The target is a DUF4864 domain-containing protein from Nitrobacteraceae.

Target sequence: MIPCWPRFRSIVTAAGLLLISAMRPASALDMPSPFVQEVLIKSILVSLNDAVAANNFTVFHAKISKPFRDQFPPDKLKTIFKDLVDKHAVFDAVVAKPIVLDEDAKVDDKGVLRLKGHFDTTPKQVKYQLGFIPSDGAWKLSGISIDIE

Starting minibinder sequence: YDKEETIRFEAKDGNIVELRPIPEGDMVELWIITYDPNGKELAWIGLKLTPEKADELVKQLIKMFL

Backbone model:
């Protein structure tokens, strides 16, 4: 007759790994590649230059995010960019120049992709600050600053 | 307004217009910013303008808010 020794039930908890997993964002849109960043930057700057050259912001307005469109209708954009129109600003040469980042690209804690850099175009440098927000799986422009020179 | 201090306007629709002096020249930065009620930036445009051009734009933006 072999005596059975009932051994206890052990409950082993793997609690140590859960804290590390909680730091991962579950729903953040991924940082776009440098290639995609270049497309975003150059395409929006060319679109703005086309609007300036035509003195018509309807096409540019159609490309921007909904909050940006709602706050900045085409006639308001025309008023805001009037100085660029009046001086016949030309900055589409950015398509032929490499991007020079002034800051590392980042998505902030509010989900805004922020891109800040310049192009060494001649006769004048083009400096930019851009903000993009996610919309239907794409980054859409929600803020822009441009300085030519 | 005072060229050496940031001047700030708040519109009824929550738009903020700021004129920020630039120490290194005779230019100003003009920012037009929309915030949500929690203080999150929704949309913005920034420009670098002469004080004369910035003043002209501010006057036009005030008219748009009427």
């Amino acid at each position: 007759m072999i005596p059975c020794w009932p051994r206890f039930r052990s409950i082993v908890t793997a609690a140590g790994l859960l804290l590390i997993s909680a730091m991962r964002p579950a729903s953040a849109l991924d940082m776009p590649s440098p290639f995609v960043q270049e497309v975003l930057i150059k395409s929006i700057l060319v679109s703005l230059n086309d609007a300036v050259a035509a003195n018509n912001f309807t096409v540019f307005h159609a490309k921007i995010s909904k909050p940006f469109r709602d706050q900045f209708p085409p006639d308001k954009l025309k008023t805001i960019f009037k100085d660029l129109v009046d001086k016949h600003a030309v900055f589409d040469a950015v398509v032929a120049k490499p991007i020079v980042l002034d800051e590392d690209a980042k998505v902030d804690d509010k989900g805004v992709l922020r891109l800040k850099g310049h192009f060494d175009t001649t006769p004048k440098q083009v400096k930019y600050q851009l903000g993009f927000i996610p919309s239907d799986g794409a980054w859409k422009l929600s803020g822009i600053s441009i300085d030519i020179e | 307004y005072d060229k050496e201090e940031t001047i700030r306007f708040e519109a009824k629709d929550g738009n903020i217009v700021e004129l920020r002096p630039i120490p290194e020249g005779d230019m100003v930065e003009l920012w037009i910013i929309t915030y949500d009620p929690n203080g999150k930036e929704l949309a913005w445009i920034g420009l670098k303008l002469t004080p004369e051009k910035a003043d002209e734009l501010v006057k036009q933006l005030i008219k748009m808010f009427l």

All structures here are computed models, and every verdict on binding is a prediction drawn from them, not a measurement.

Q: If we introduce L57I and F65H into the starting binder, should we expect it to improve?

A: Yes, an improvement is expected. In the binder's helix, Leu57 rests against the target's Thr79 and Ile80, whereas Ile57 touches only Ile80. Binder Leu61 now meets both, and Met64 reaches target Asp75. Phe65 only grazes target Lys76, and His65 makes no lasting contact. The helix may be settling more snugly, though neither mutation can be credited alone. Both are carried forward.

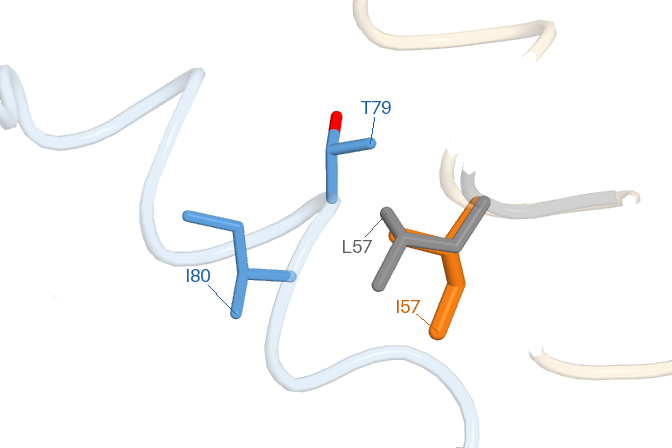
L57I beside target Thr79 and Ile80, with the old side chain in gray, the new one in orange and target residues in blue. Each close-up shows one of several predicted models, with close polar atoms joined by dashes; some don't hold up in repeat predictions, and the text doesn't count them.

Q: Do A43D and L66N leave predicted binding better or worse than in the best design so far?

A: Worse. Binder Ala43 lies against the target's Phe68 and Phe72. Asp43 hydrogen-bonds to the Phe68 backbone but loses Phe72, and neighboring Leu42 lets go of target Pro67 and Ser142. Position 66 stays clear of the target either way. Placing a charge against aromatic rings probably costs more than the new bond repays.

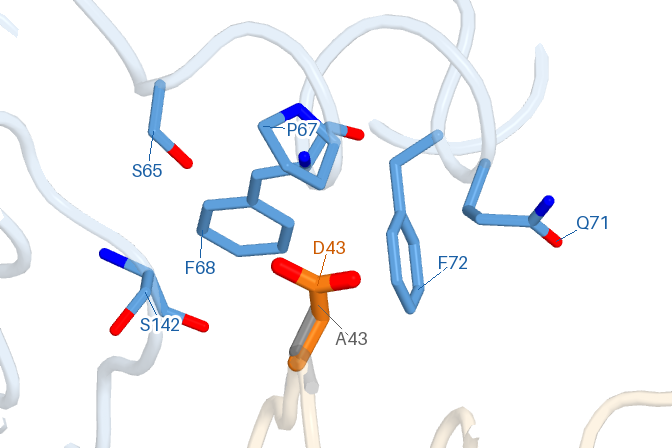
A43D among target residues including Pro67, Phe68 and Phe72.

Q: I need a binder at least as good as the best design so far. Is the D13L, K48Q, I57F variant predicted to clear that bar?

A: No, it falls far short. Two salt bridges disappear, from binder Asp13 to target Lys76 and from binder Lys48 to target Asp147. Gln48 keeps a hydrogen bond to Asp147, while Leu13 merely brushes target Gln71. Phe57 reaches target Thr79 as well as Ile80, but binder Leu61 loses both. Lost charge pairing and a bulky ring displacing the helix could each contribute.

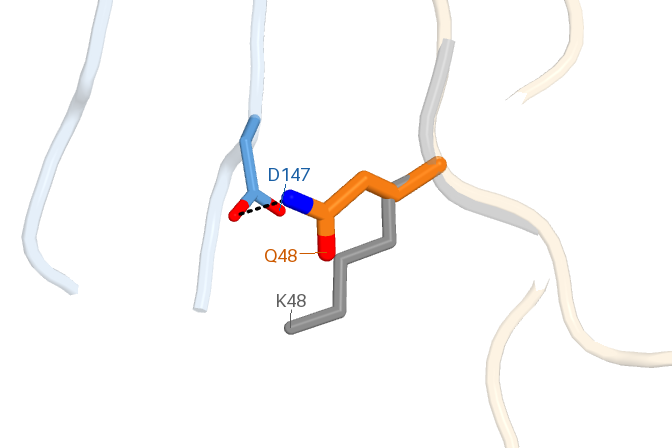
K48Q next to target Asp147.

Q: Are K53L and I57S expected to raise, lower or preserve binding?

A: They should preserve it, so the best design so far stands. Binder Leu53 lies against target Asp83 as Lys53 does, while Ser57 gives up the contact with target Ile80. Binder Asp13 also loses its salt bridge, and Thr34 gains target Phe72. Neither that bridge nor a hydrophobic side chain at 57 appears essential.

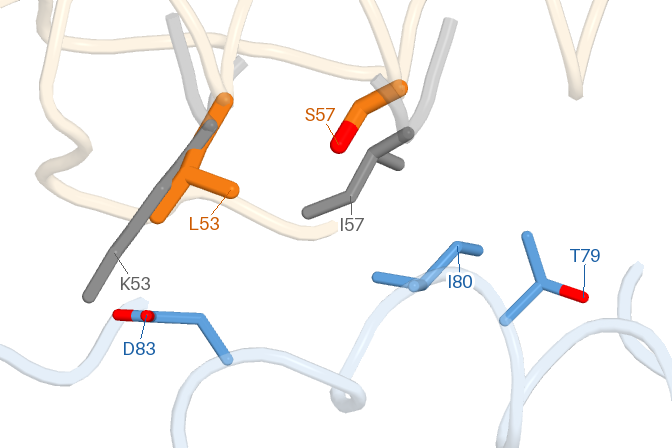
K53L and I57S with target Thr79, Ile80 and Asp83.

Q: If we make E41D, L42K and A43M, should we expect a better binder?

A: No, expect a decline. Binder Glu41 forms a salt bridge with target Arg114, which the shorter Asp41 does not reach. Lys42 loses the contact that Leu42 has with target Pro67 and its backbone hydrogen bond to Ser142. Met43 touches more of the target than alanine does, but not Phe72. Its bulk may push this stretch of strand out of place, although the three effects cannot be separated.

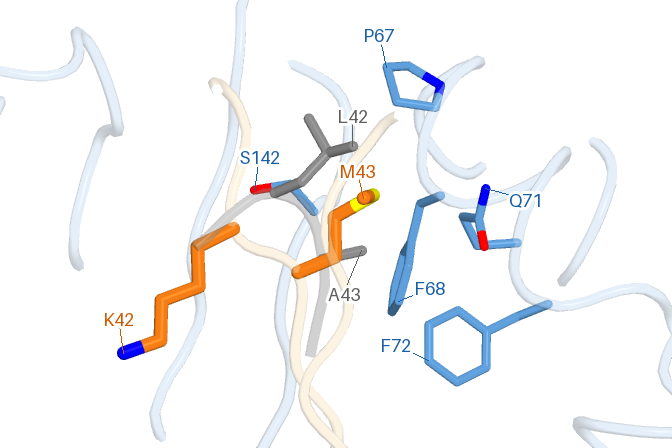
A43M and L42K near target Pro67, Phe68, Gln71, Phe72 and Ser142.

Q: Tell me whether I32P, G46Q and L49M leave modeled binding better or worse.

A: Neither; it looks about equal, and the mutations are not kept. Binder Pro32 still meets target Phe72 and Ile80, and Met49 still meets Asp83. Binder Gly46 pairs backbone to backbone with target Ile144 and Ile146, as neighboring strands do in a sheet. Gln46 loses the Ile146 bond but lies against target Ser145 and hydrogen-bonds to it, which may compensate.

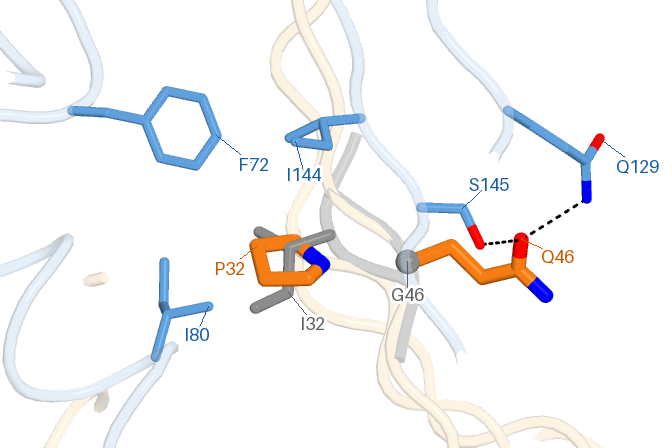
G46Q and I32P with target Phe72, Ile80, Ile144 and Ser145.

Q: Is the I45V, I57V variant predicted to be at least as good as the best design so far?

A: Yes, it matches that design without replacing it. Binder Val45 sits in the same hydrophobic pocket as Ile45, formed by target Phe68, Phe72, Ile80 and Phe81. Val57 likewise keeps target Ile80. Valine is branched like isoleucine and just one carbon smaller, a trim both sites seem to tolerate.

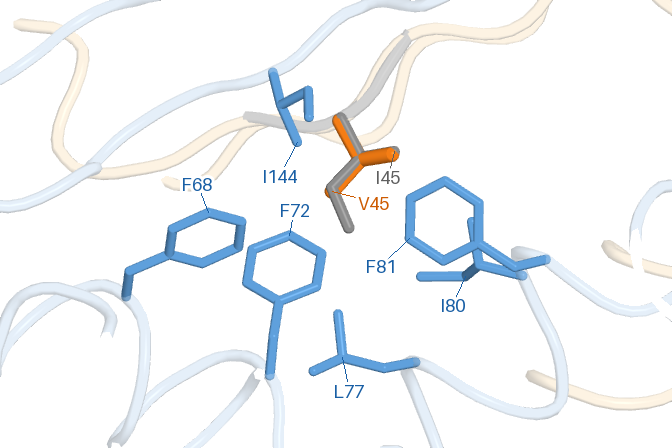
I45V among target residues including Phe68, Phe72, Ile80 and Phe81.

Q: Should R20K, P21M and H65F raise, lower or preserve predicted binding?

A: They raise it, and all three are carried forward. Binder positions 20 and 21 have no stable target contact before or after. Unlike His65, the restored Phe65 lies against target Phe72 and Lys76, while binder Asp13 and Thr34 gain hydrogen bonds to target Gln71. Asp13's salt bridge and Leu42's backbone bond are lost.

Phenylalanine suits a neighboring ring and the carbon stem of a lysine. Yet it hardly touches the target in the starting design, so the other mutations may help position it.

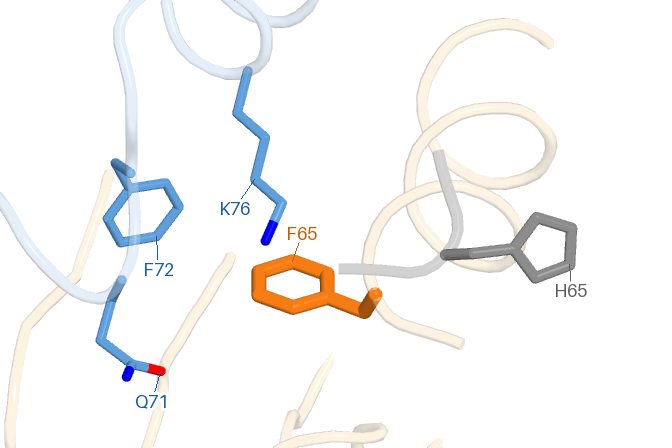
H65F with target Gln71, Phe72 and Lys76, the old binder overlaid on the new pose.

Q: Would we expect I32L and F65P to improve the binder?

A: No, a decline is expected. Binder Leu32 keeps the contacts of Ile32 with target Phe72 and Ile80. Pro65, however, loses Phe72 and only skims Lys76, and binder Lys53 loses a salt bridge to target Asp83. Proline is the likelier cause, since it removes the ring and can disturb the end of the helix.

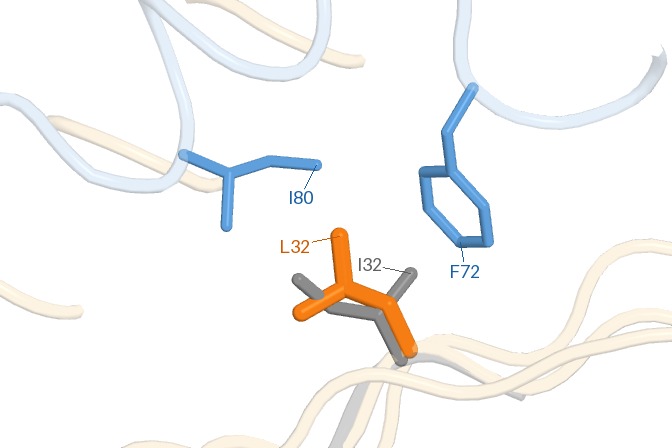
I32L against target Phe72 and Ile80.

Q: With A43L and L47Y, is the binder predicted to hold the target better or worse?

A: Much worse. Binder Leu43 adds target Pro67, Gln71 and Ser142 to alanine's partners, while Leu42 loses Pro67 and Gln71. Tyr47 extends beyond Leu47's partners, target Ile80 and Phe81, to Asp83, Leu84 and Ile146, and hydrogen-bonds to the Ile80 backbone. More contact need not mean a better fit: these larger side chains probably crowd spaces that are already filled.

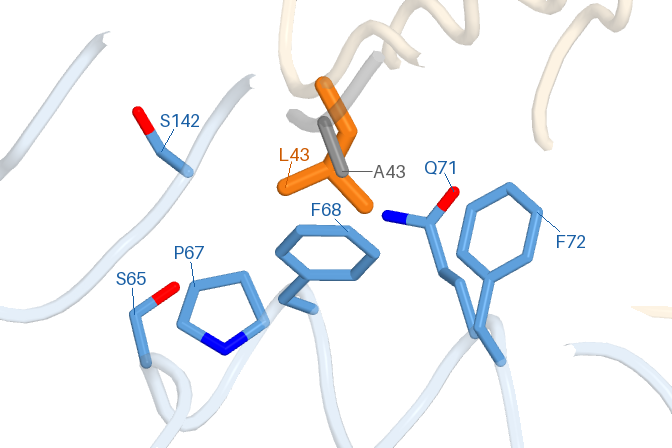
A43L among target residues including Pro67, Phe68, Gln71 and Phe72.

Q: I want to at least equal the best design so far. Is the A43H, W44H variant expected to do that?

A: No, it misses by a wide margin. Binder Trp44 covers target Gln129, Leu130, Gly143 and Ile144. His44 retains the backbone bonds to target Ser142 and Ile144, but its smaller ring lies only against Gly143. His43 spreads across more target residues and bonds to the Pro67 backbone, while binder Glu41 loses its salt bridge. Crowding at 43 and lost coverage at 44 are both plausible causes.

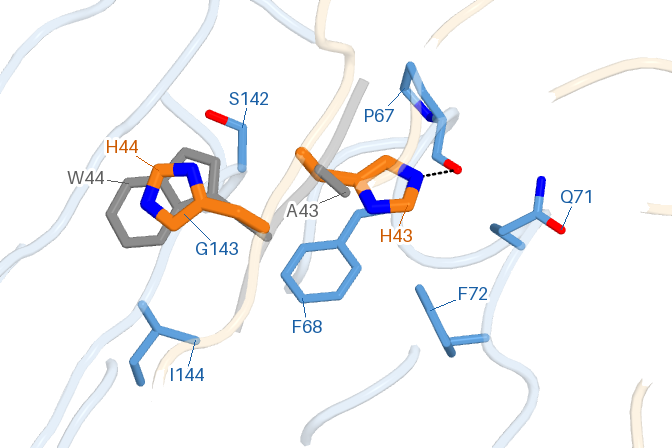
W44H and A43H with target residues including Phe68, Phe72, Gly143 and Ile144.

Q: Indicate whether E41D, L42M and I45W raise, lower or preserve predicted binding.

A: They lower it sharply. Binder Asp41 again lacks the bridge to target Arg114, and Met42 loses target Pro67 and Gln71. Trp45 reaches further than isoleucine, to target Phe60, Ile64, Leu77 and Ile144, but loses Phe68, and binder Ile32 comes off Phe72. Tryptophan may be too large for the pocket, though its companions could share the blame.

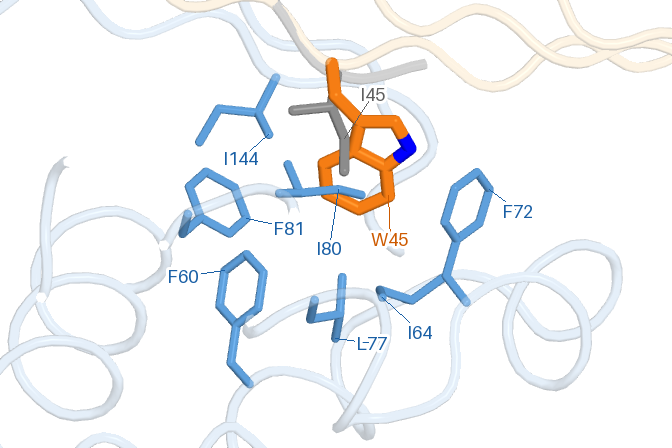
I45W among target residues including Phe60, Ile64, Phe72 and Phe81.

Q: If we introduce E18P, I22T and E41Q, should we expect an improvement?

A: No, expect a steep decline. Binder Gln41 has glutamate's length without its charge and hardly meets target Arg114. Positions 18 and 22 stay off the target, but binder Asp13 and Thr34 lose their bonds to target Gln71. Besides the missing salt bridge, Pro18 may matter: proline lacks the backbone hydrogen needed for strand pairing and could distort the binder's own sheet.

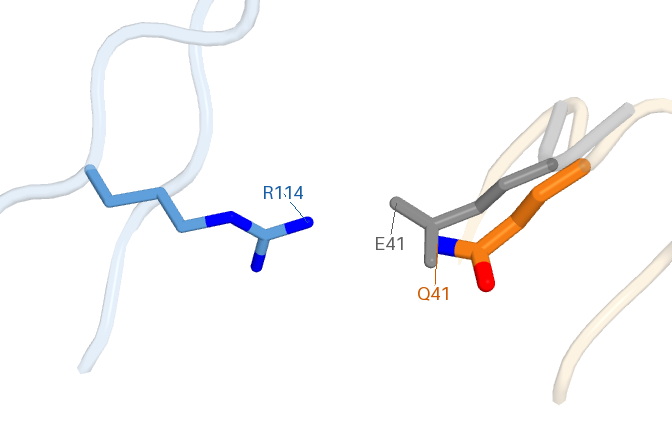
E41Q next to target Arg114.

Q: Do D2S and I45L make predicted binding better or worse?

A: Neither; it looks much the same, and the best design so far stays. Binder position 2 is away from the interface. Leu45 keeps all of isoleucine's pocket contacts and adds target Ile144. The pocket seems to care more about size and hydrophobicity than about where the side chain branches.

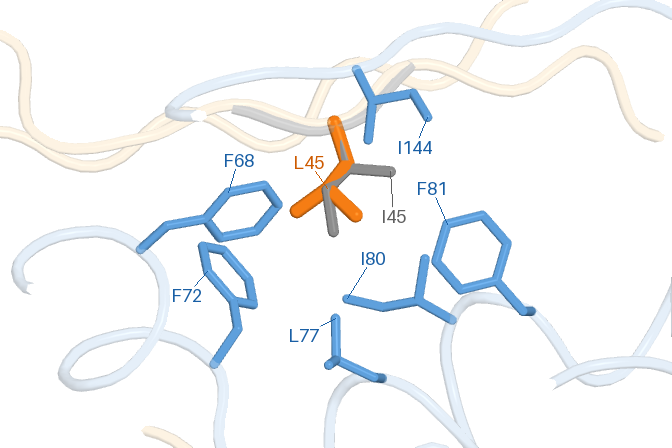
I45L among target residues including Phe68, Phe72, Phe81 and Ile144.

Q: Is the T34V, L47V variant predicted to meet the bar set by the best design so far?

A: Yes, it draws level, though it is not carried forward. Binder Val34 has threonine's shape and still rests on target Gln71 and Phe72, without the hydrogen bond to Gln71. Val47 keeps target Ile80 and Phe81. The bond therefore appears dispensable, and a smaller hydrophobic residue seems enough at 47.

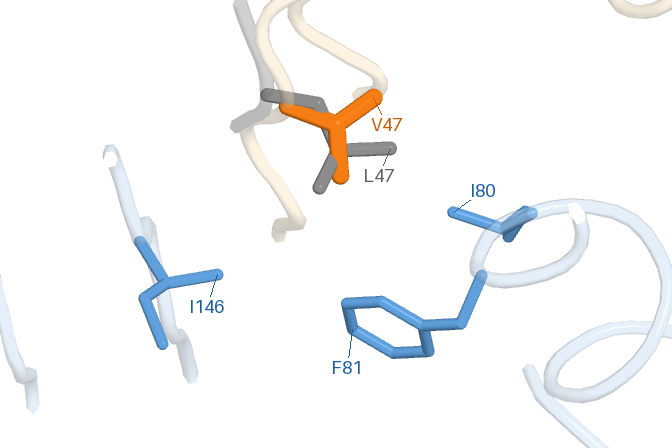
L47V with target Ile80, Phe81 and Ile146.

Q: Are E18P and I45A expected to raise, lower or preserve binding?

A: They are predicted to lower it greatly. Binder Ala45 keeps target Phe72 and Ile80 but no longer reaches Phe68 or Phe81, probably leaving the pocket partly empty. Pro18 makes no target contact, yet the bonds from binder Asp13 and Thr34 to target Gln71 vanish, as in the other Pro18 variant. Alanine may thus be only part of the cause.

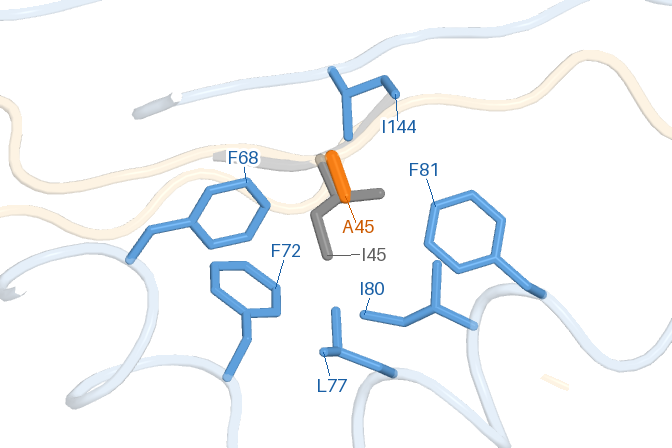
I45A among target residues including Phe68, Phe72, Ile80 and Phe81.

The best design overall carries R20K, P21M and L57I, with Phe65 restored, and is predicted to bind far better than the starting design.

Final sequence: YDKEETIRFEAKDGNIVELKMIPEGDMVELWIITYDPNGKELAWIGLKLTPEKADEIVKQLIKMFL

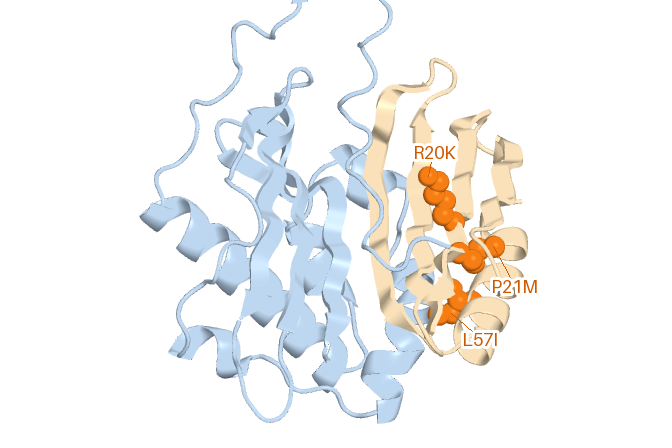
The final complex, with the target in pale blue, the binder in pale orange and side chains that differ from the start as orange spheres.

The predictions favor a binder strand that pairs, through positions 44 and 46, with the target's Ser142 to Ile146 segment. Along that strand they favor a tiny alanine at 43 against target Phe68 and Phe72, and a broad tryptophan at 44 over the target's sheet. Medium aliphatic side chains suit 45 (isoleucine, leucine or valine) and 47 (leucine or valine), facing target Ile80 and Phe81. Binder Glu41 and Lys48 supply matching charges for target Arg114 and Asp147.

On the binder's helix, the models favor hydrophobic Leu61, Met64 and Phe65 along the target surface from Phe72 to Ile80, while 57 accepts isoleucine, valine or even serine. They disfavor variants with anything larger than alanine at 43, aromatic bulk at 45, 47 or 57, alanine at 45, histidine at 44, lost salt bridges at 41 or 48, or proline at 18 or 65. Since these mutations are all tested in combination, each preference is an inference.